Target, a KRAB-A domain-containing protein 2-like sequence from Centruroides vittatus: MSVKRRFYEIMDELVASKKDNNFYLNTDKYAKCLEEVKAAKNMKKKLAVHYRHIKRYDILNVGGEEKLIAPMKEENGEISYYICYDDLFNILKETHVAVGHGGRTRMLKECNRKYKNVTVEATMIYLKLCQPCQKKQKTLKRALSSDLYFTVK

Starting design, a 67-residue minibinder: QQQDVRALLAAFRGYHQELARMRRAGASDEEIENYAERFLNMMDKRVDEMVARFEAREASKKGKKGQ

Co-folded model of the target and the binder:
């Protein structure tokens, strides 16, 4: 059984056990959220529900593809993406490679910077299932980075 | 199994609440890092055990289907 399949078998139980599952957007919910945000932004007279949507979400066009993002507080701020649940494993894998197969601290910092709805528990489960990283755990005896986890999740 | 997952999620919720409290209280970056390190080190074993239980359960299901 693939590591990706094992990851989602565990994550599906976590998602099912959550009382309020607003952070895990499947493909249908992600697409619906995009349409609702677009509708709210185009509404001439906005209701409270429309303001809640545009307060929580914004849309960025990246290479002709519309992406859900957290609204930017400042023009030159970093972009924080909402991800689709089906992409979660691939995003964690790509992020782990991007930080050089770094440990938990570096992984969490990078995920928190780039993504709004990538959780600590998903990250830790991924790292436990990553066989190459399990074998490299001996080399991560250094003190953790001084950079802090500033998760909003 | 579900009880273990609920306990783990409750622990992570408490972690995020404590980080938020520390930031509001003006805790230094070092204080926040030290708390995060201690909490996540403690949780590392719990996540290991949870993953191991899931893997053992899946191996047991394959054995039962073979009978």
């Amino acid at each position: 059984m693939s590591v990706k399949r094992r990851f989602y078998e565990i994550m599906d139980e976590l998602v099912a056990s959550k009382k309020d599952n607003n952070f895990y957007l499947n493909t249908d919910k992600y697409a619906k959220c995009l349409e609702e945000v677009k509708a709210a932004k185009n509404m001439k007279k906005k209701l409270a529900v429309h303001y809640r949507h545009i307060k929580r979400y914004d849309i960025l066009n990246v290479g002709g593809e519309e992406k859900l993002i957290a609204p930017m507080k400042e023009e030159n701020g970093e972009i924080s993406y909402y991800i689709c649940y089906d992409d979660l494993f691939n995003i964690l894998k790509e992020t782990h490679v991007a930080v050089g197969h770094g440990g938990r601290t570096r992984m969490l910092k990078e995920c928190n910077r780039k993504y709004k709805n990538v959780t600590v528990e998903a990250t830790m489960i991924y790292l436990k299932l990553c066989q190459p990283c399990q074998k490299k755990q001996k080399t991560l005896k250094r003190a953790l980075s001084s950079d802090l986890y500033f998760t909003v999740k | 199994q579900q009880q273990d997952v609920r306990a783990l999620l409750a622990a992570f919720r408490g972690y995020h609440q404590e980080l938020a409290r520390m930031r509001r209280a003006g805790a230094s970056d070092e204080e926040i890092e030290n708390y995060a390190e201690r909490f996540l080190n403690m949780m590392d074993k719990r996540v290991d055990e949870m993953v191991a239980r899931f893997e053992a359960r899946e191996a047991s299901k394959k054995g039962k289907k073979g009978q």

The site was mostly helical. The target offered a hydrophobic surface made of Ile10, Leu14, Leu108, Val120, Met124, Ile125 and Leu129, with charged residues such as Glu13, Lys18, Arg104, Glu121 and Lys128 around it. The binder met it with two helices, the first presenting Val5, Leu9 and Phe12, and the second a long face running from Leu40 to Glu58.

All structures and binding outcomes here came from computation, and none was measured. Each mutant of the binder was built on, and compared with, the best design so far, called the incumbent.

The first mutant combined L8H and V47A, and the predicted effect was neutral. In helix 1, Leu8 had only grazed target Leu14, whereas His8 hydrogen-bonded to target Glu121. In helix 2, Ala47 kept valine's contacts with target Met124 and Ile125 and added Lys128. The binder shifted, and its Val5 and Leu9 left target Leu14, so gains and losses may have cancelled. The starting design stayed.

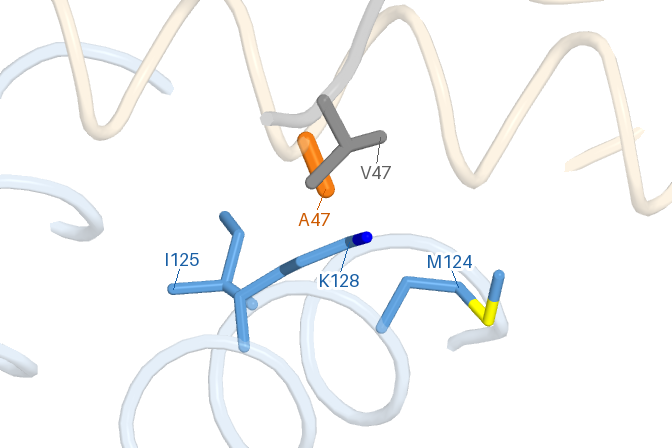
V47A beside target Met124, Ile125 and Lys128, with the old side chain gray, the new one orange and target residues blue. Each close-up shows one of several predicted models, with close polar atoms joined by dashes; some don't hold up in repeat predictions, and the text doesn't count them.

R23I came out behind in the prediction and was dropped. Neither arginine nor isoleucine at this helix 1 position made steady contact with the target, so the contacts did not explain the loss.

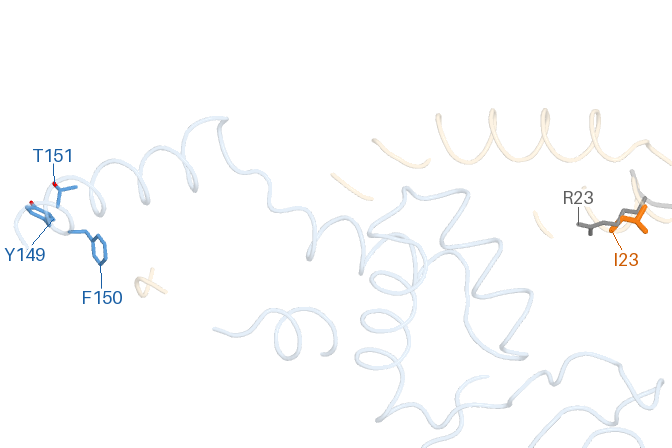
R23I with target Tyr149, Phe150 and Thr151.

For D48P, the predicted effect was positive. Asp48, in helix 2, had packed on target Lys128 and formed a salt bridge with it, while proline kept only the packing. Binder Asp44 also lost its bridge to that lysine, but Val5 gained contact with target Glu13, and Met43 with target Met124. Proline usually strains a helix, and a small adjustment of this one may have suited the surface, though that is only an inference. This mutant became the incumbent.

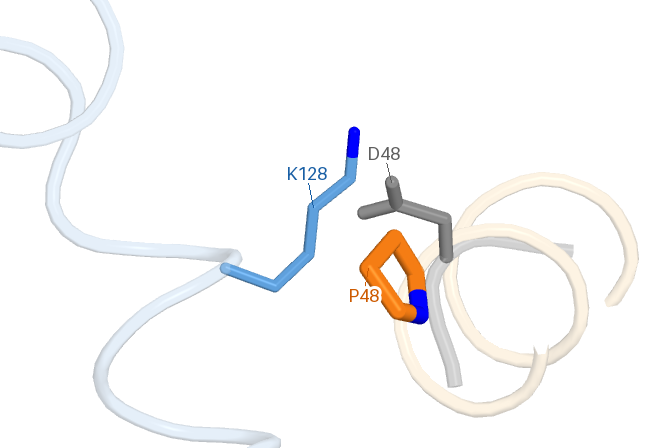
D48P next to target Lys128.

F12Y fell far behind in the prediction. Phe12, in helix 1, had rested on target Val120 and Glu121, and with tyrosine the binder could not be placed reliably. The added hydroxyl probably found too little room or no suitable partner.

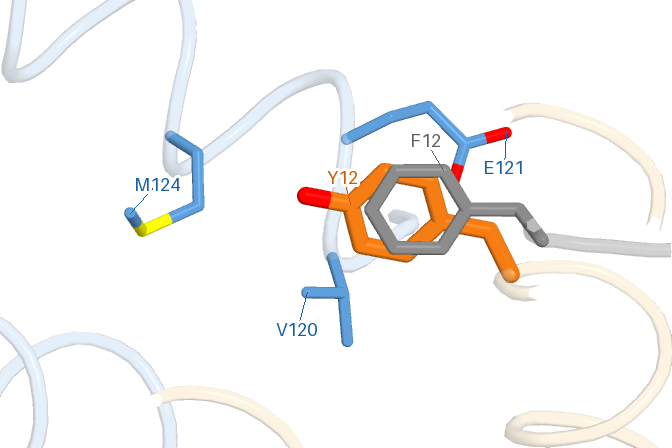
F12Y with target Val120, Glu121 and Met124.

Together, L40N and P48D had a strongly negative predicted effect. Binder Leu40 had packed on target Arg104, and Pro48 on target Lys128, but the mutant yielded no trustworthy complex. Since P48D merely restored the starting residue, suspicion fell on L40N: a short polar amide is a poor substitute for leucine against the aliphatic stem of an arginine.

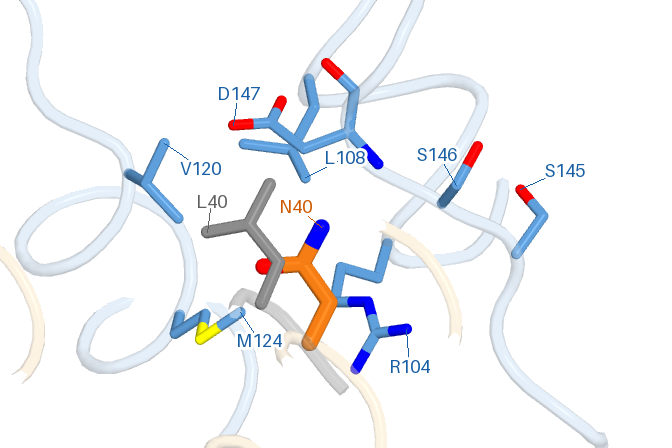
L40N with target residues including Arg104, Leu108, Val120 and Met124.

The mutant carrying V51I and E58M came out ahead in the prediction. Both lay in helix 2. Ile51 kept valine's contacts with target Ile10, Lys128 and Leu129, though not Ile125. Glu58 had sat near the like charge of target Glu9, whereas neutral Met58 just brushed target Glu13. Binder Asp44 also regained its salt bridge with target Lys128. A fuller hydrophobic fit or relief of repulsion could each have helped, and neither was tested alone. Both mutations joined D48P in the incumbent.

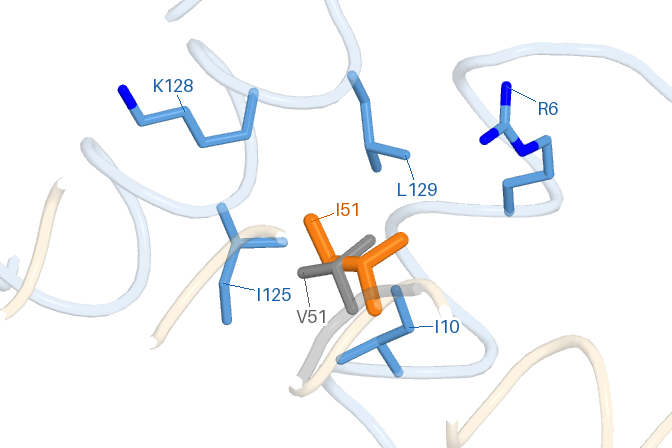
V51I among target Arg6, Ile10, Ile125, Lys128 and Leu129.

With E37Q and P48M, the predicted effect was negative. Glu37, in helix 2, had formed a salt bridge with target Arg104, which glutamine traded for hydrogen bonds to Arg104 and Thr105. Met48 made only glancing contact with target Lys128, where proline had packed. Either the lost charge pair or the looser packing could have been responsible.

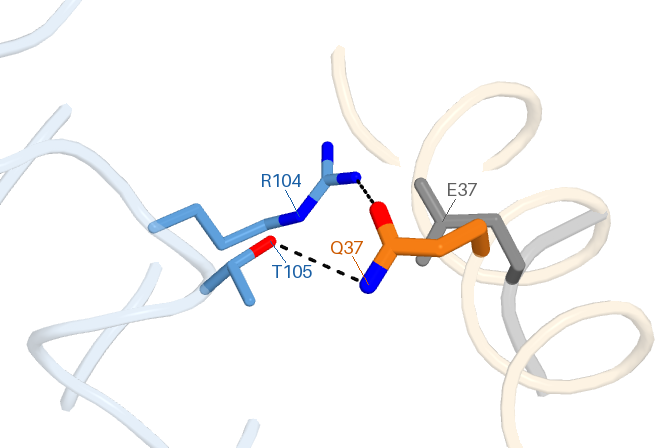
E37Q beside target Arg104 and Thr105.

Pairing Q2N with M43L put the binder far behind in the prediction. Gln2, in the N-terminal loop, had lain against target Glu13, and Met43, in helix 2, against target Met124. The mutant had no dependable binding position. Both replacements were chemically conservative but shorter, so lost reach was a possible cause at either site.

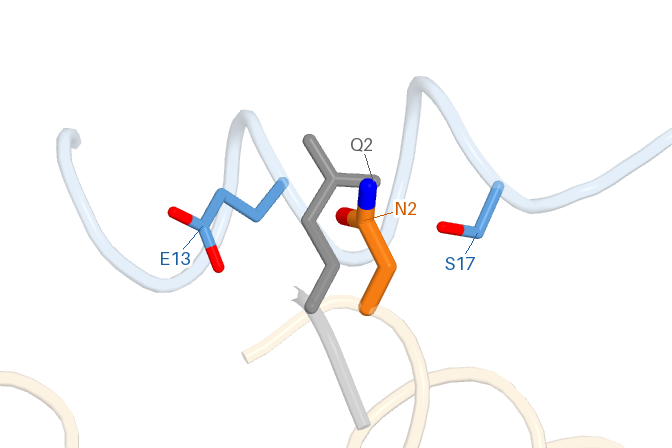
Q2N with target Glu13 and Ser17.

The predicted effect of L9N with D44R was also strongly negative. Binder Leu9 had packed on target Leu14, Ser17 and Lys18; asparagine hydrogen-bonded to the latter two but gave up Leu14. Binder Asp44 had bridged target Arg104 and Lys128, whereas arginine, sharing their charge, made no lasting contact. The binder moved, and its Glu37 lost the bridge to target Arg104. The new hydrogen bonds apparently could not make up for the lost packing and charge pairs.

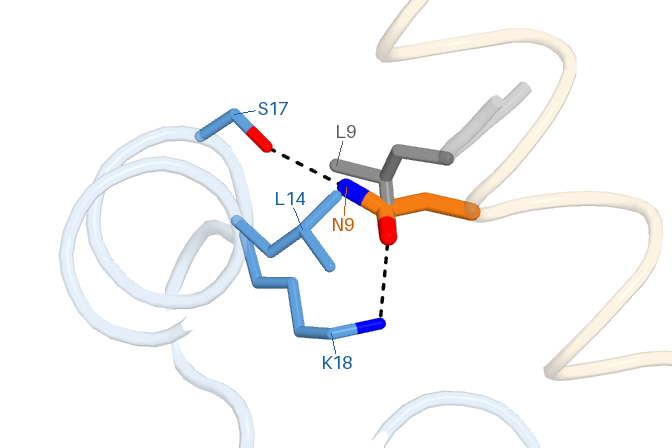
L9N beside target Leu14, Ser17 and Lys18.

V47S came out far behind in the prediction. Binder Val47 had nestled against target Met124, Ile125 and Lys128, and serine left the complex unresolved. Because the similarly small alanine had been tolerated alongside L8H, the likelier problem was a hydroxyl on a hydrophobic patch.

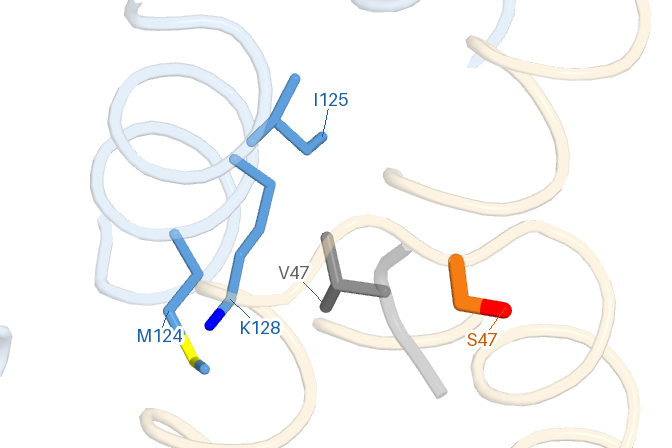
V47S, laid onto the incumbent's pose, with target Met124, Ile125 and Lys128.

For N41D plus I51T, the predicted effect was sharply negative, and no convincing arrangement emerged. Asn41, in helix 2, had hydrogen-bonded to target Arg104, and binder Ile51 had packed on target Ile10, Lys128 and Leu129. Aspartate could in principle pair with arginine, making polar threonine among hydrophobic neighbours the more natural suspect, but the mutations were not separated.

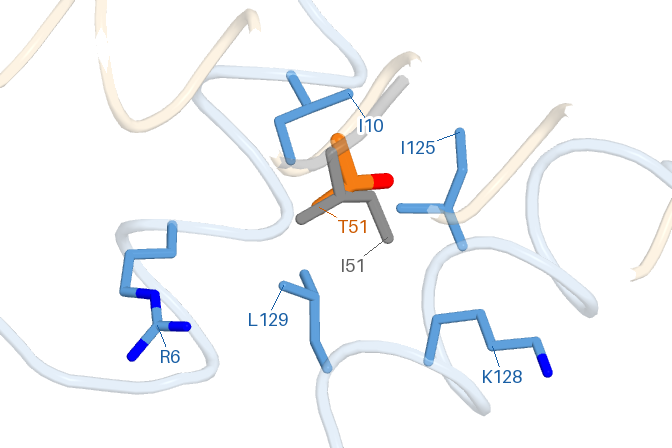
I51T with target Arg6, Ile10, Ile125, Lys128 and Leu129.

L9W came out level in the prediction, so the incumbent stayed. Tryptophan kept leucine's packing on target Ser17 and Lys18 but lost Leu14, while binder Tyr15 gained contact with target Val120. The position seemed to have room for a large ring without profiting from it.

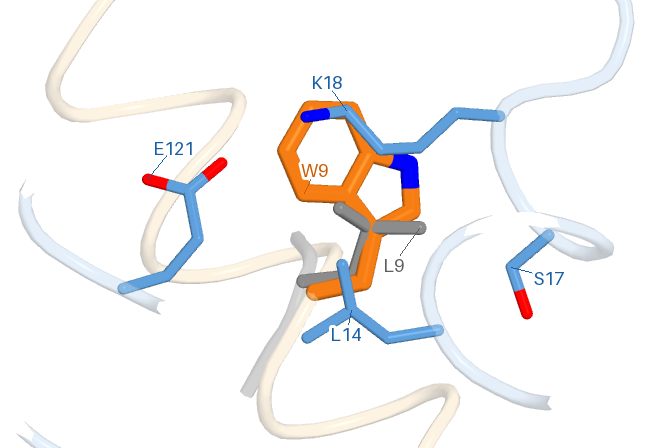
L9W with target Leu14, Ser17, Lys18 and Glu121.

Combining P48M and R57Y had a large negative predicted effect. Met48 still packed on target Lys128, as proline had. Arg57, late in helix 2, had formed a salt bridge with target Glu13, while tyrosine found no stable partner. Binder Val47 also lost target Lys128, and Ile51 exchanged target Leu129 for Ile125. The missing bridge plausibly mattered, although P48M had now appeared in two losing mutants and could have contributed.

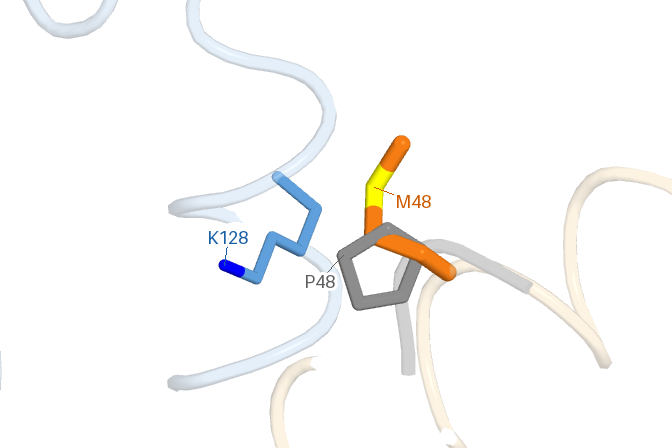
P48M next to target Lys128.

V47F landed far behind in the prediction. Where binder Val47 had fitted against target Met124, Ile125 and Lys128, phenylalanine gave no credible complex. Taken with alanine and serine, this suggested a tight space that needed a side chain both small and nonpolar.

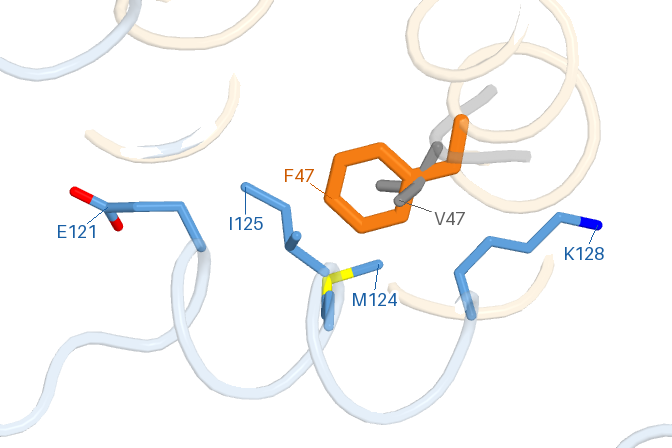
V47F with target Glu121, Met124, Ile125 and Lys128.

The predicted effect of F12H was strongly negative. The incumbent's Phe12 covered target Val120, Glu121 and Met124, and with histidine the binder's placement became uncertain. As with tyrosine, keeping an aromatic ring was not enough, which suggested that this patch disfavored polar groups.

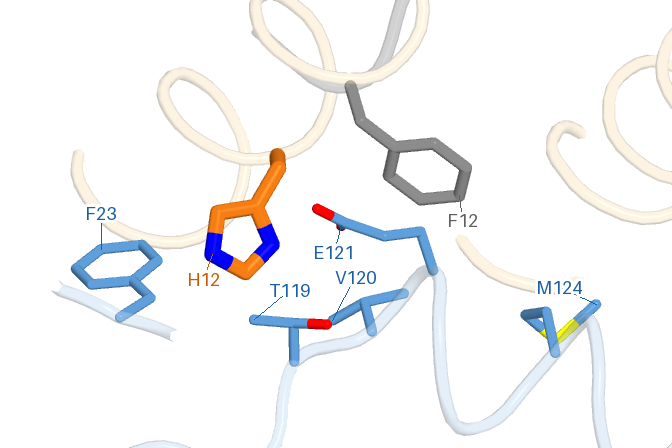
F12H with target residues including Val120, Glu121 and Met124.

Q2E made no real difference to the prediction and was not kept. Binder Glu2 packed on target Glu13 as glutamine had, now placing like charges together. At a presumably flexible, exposed chain end, that repulsion may have cost little.

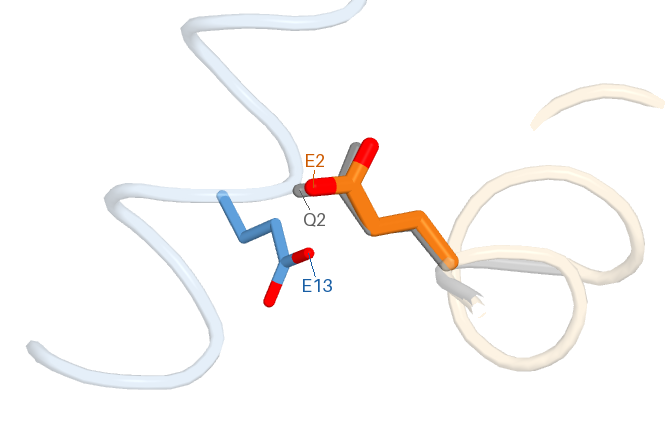
Q2E beside target Glu13.

R6Y with H16K likewise finished about even in the prediction, leaving the incumbent in place. In helix 1, Arg6 had skimmed target Ser17 and His16 had skimmed target Glu121. Tyr6 now packed on that serine, and Lys16 formed a salt bridge with that glutamate, but binder Leu9 lost its own contact with the serine. The added contacts may have been too peripheral to count for much.

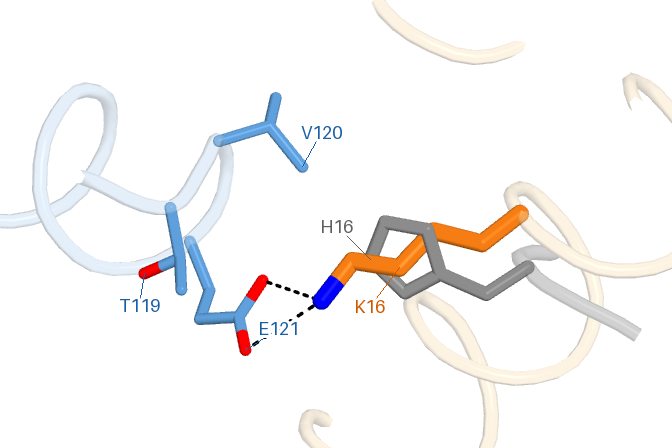
H16K with target Thr119, Val120 and Glu121.

F12R together with R57K came out far behind in the prediction. Binder Lys57 preserved arginine's salt bridge with target Glu13. Binder Arg12 formed a bridge to target Glu121, but abandoned phenylalanine's packing on Val120 and Met124 and approached the like charge of target Lys18. The binder shifted, pulling its Leu9 off target Leu14. Given the other results at position 12, F12R was the likelier cause.

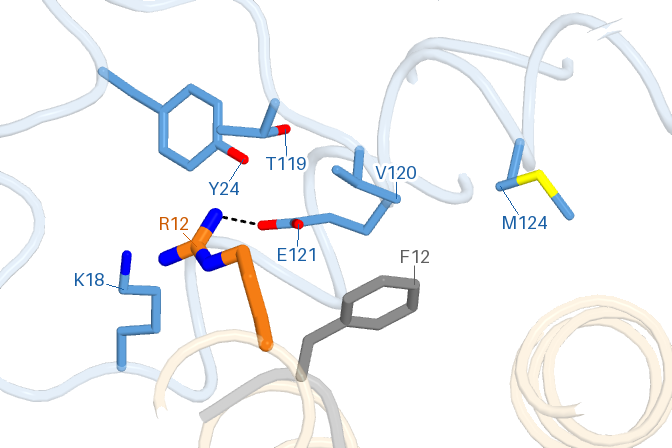
F12R with target residues including Lys18, Val120, Glu121 and Met124.

The best design overall carried D48P, V51I and E58M. It came out far ahead of the start in the prediction, with a confidently modelled interface.

Final design: QQQDVRALLAAFRGYHQELARMRRAGASDEEIENYAERFLNMMDKRVPEMIARFEARMASKKGKKGQ

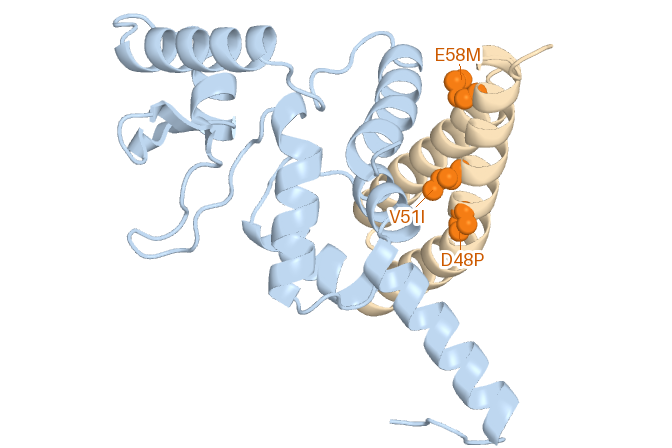
The whole final complex, with the target pale blue, the binder pale orange and side chains that differ from the start as orange spheres.

The predictions favored a closely fitted nonpolar core on the binder: phenylalanine at 12 against target Val120, Glu121 and Met124, a small nonpolar residue at 47 against target Met124 and Ile125, and isoleucine at 51 against target Ile10 and Leu129. Binder position 9 accepted leucine or tryptophan, while Leu40, Met43, Met50 and Phe54 extended the packing. Proline was preferred to aspartate at 48, for reasons that remained unclear.

Around that core, the predictions favored complementary charges, though these were only changed in paired mutations: acidic binder residues at 37 and 44 facing target Arg104 and Lys128, a basic one at 57 facing target Glu13, and a neutral one at 58, away from repulsion with target Glu9. They argued against polar or charged side chains at binder position 12 and against a hydroxyl or a bulky ring at 47. More tentatively, they also disfavored small polar residues at 9, 40 and 51, and a positive charge at 44.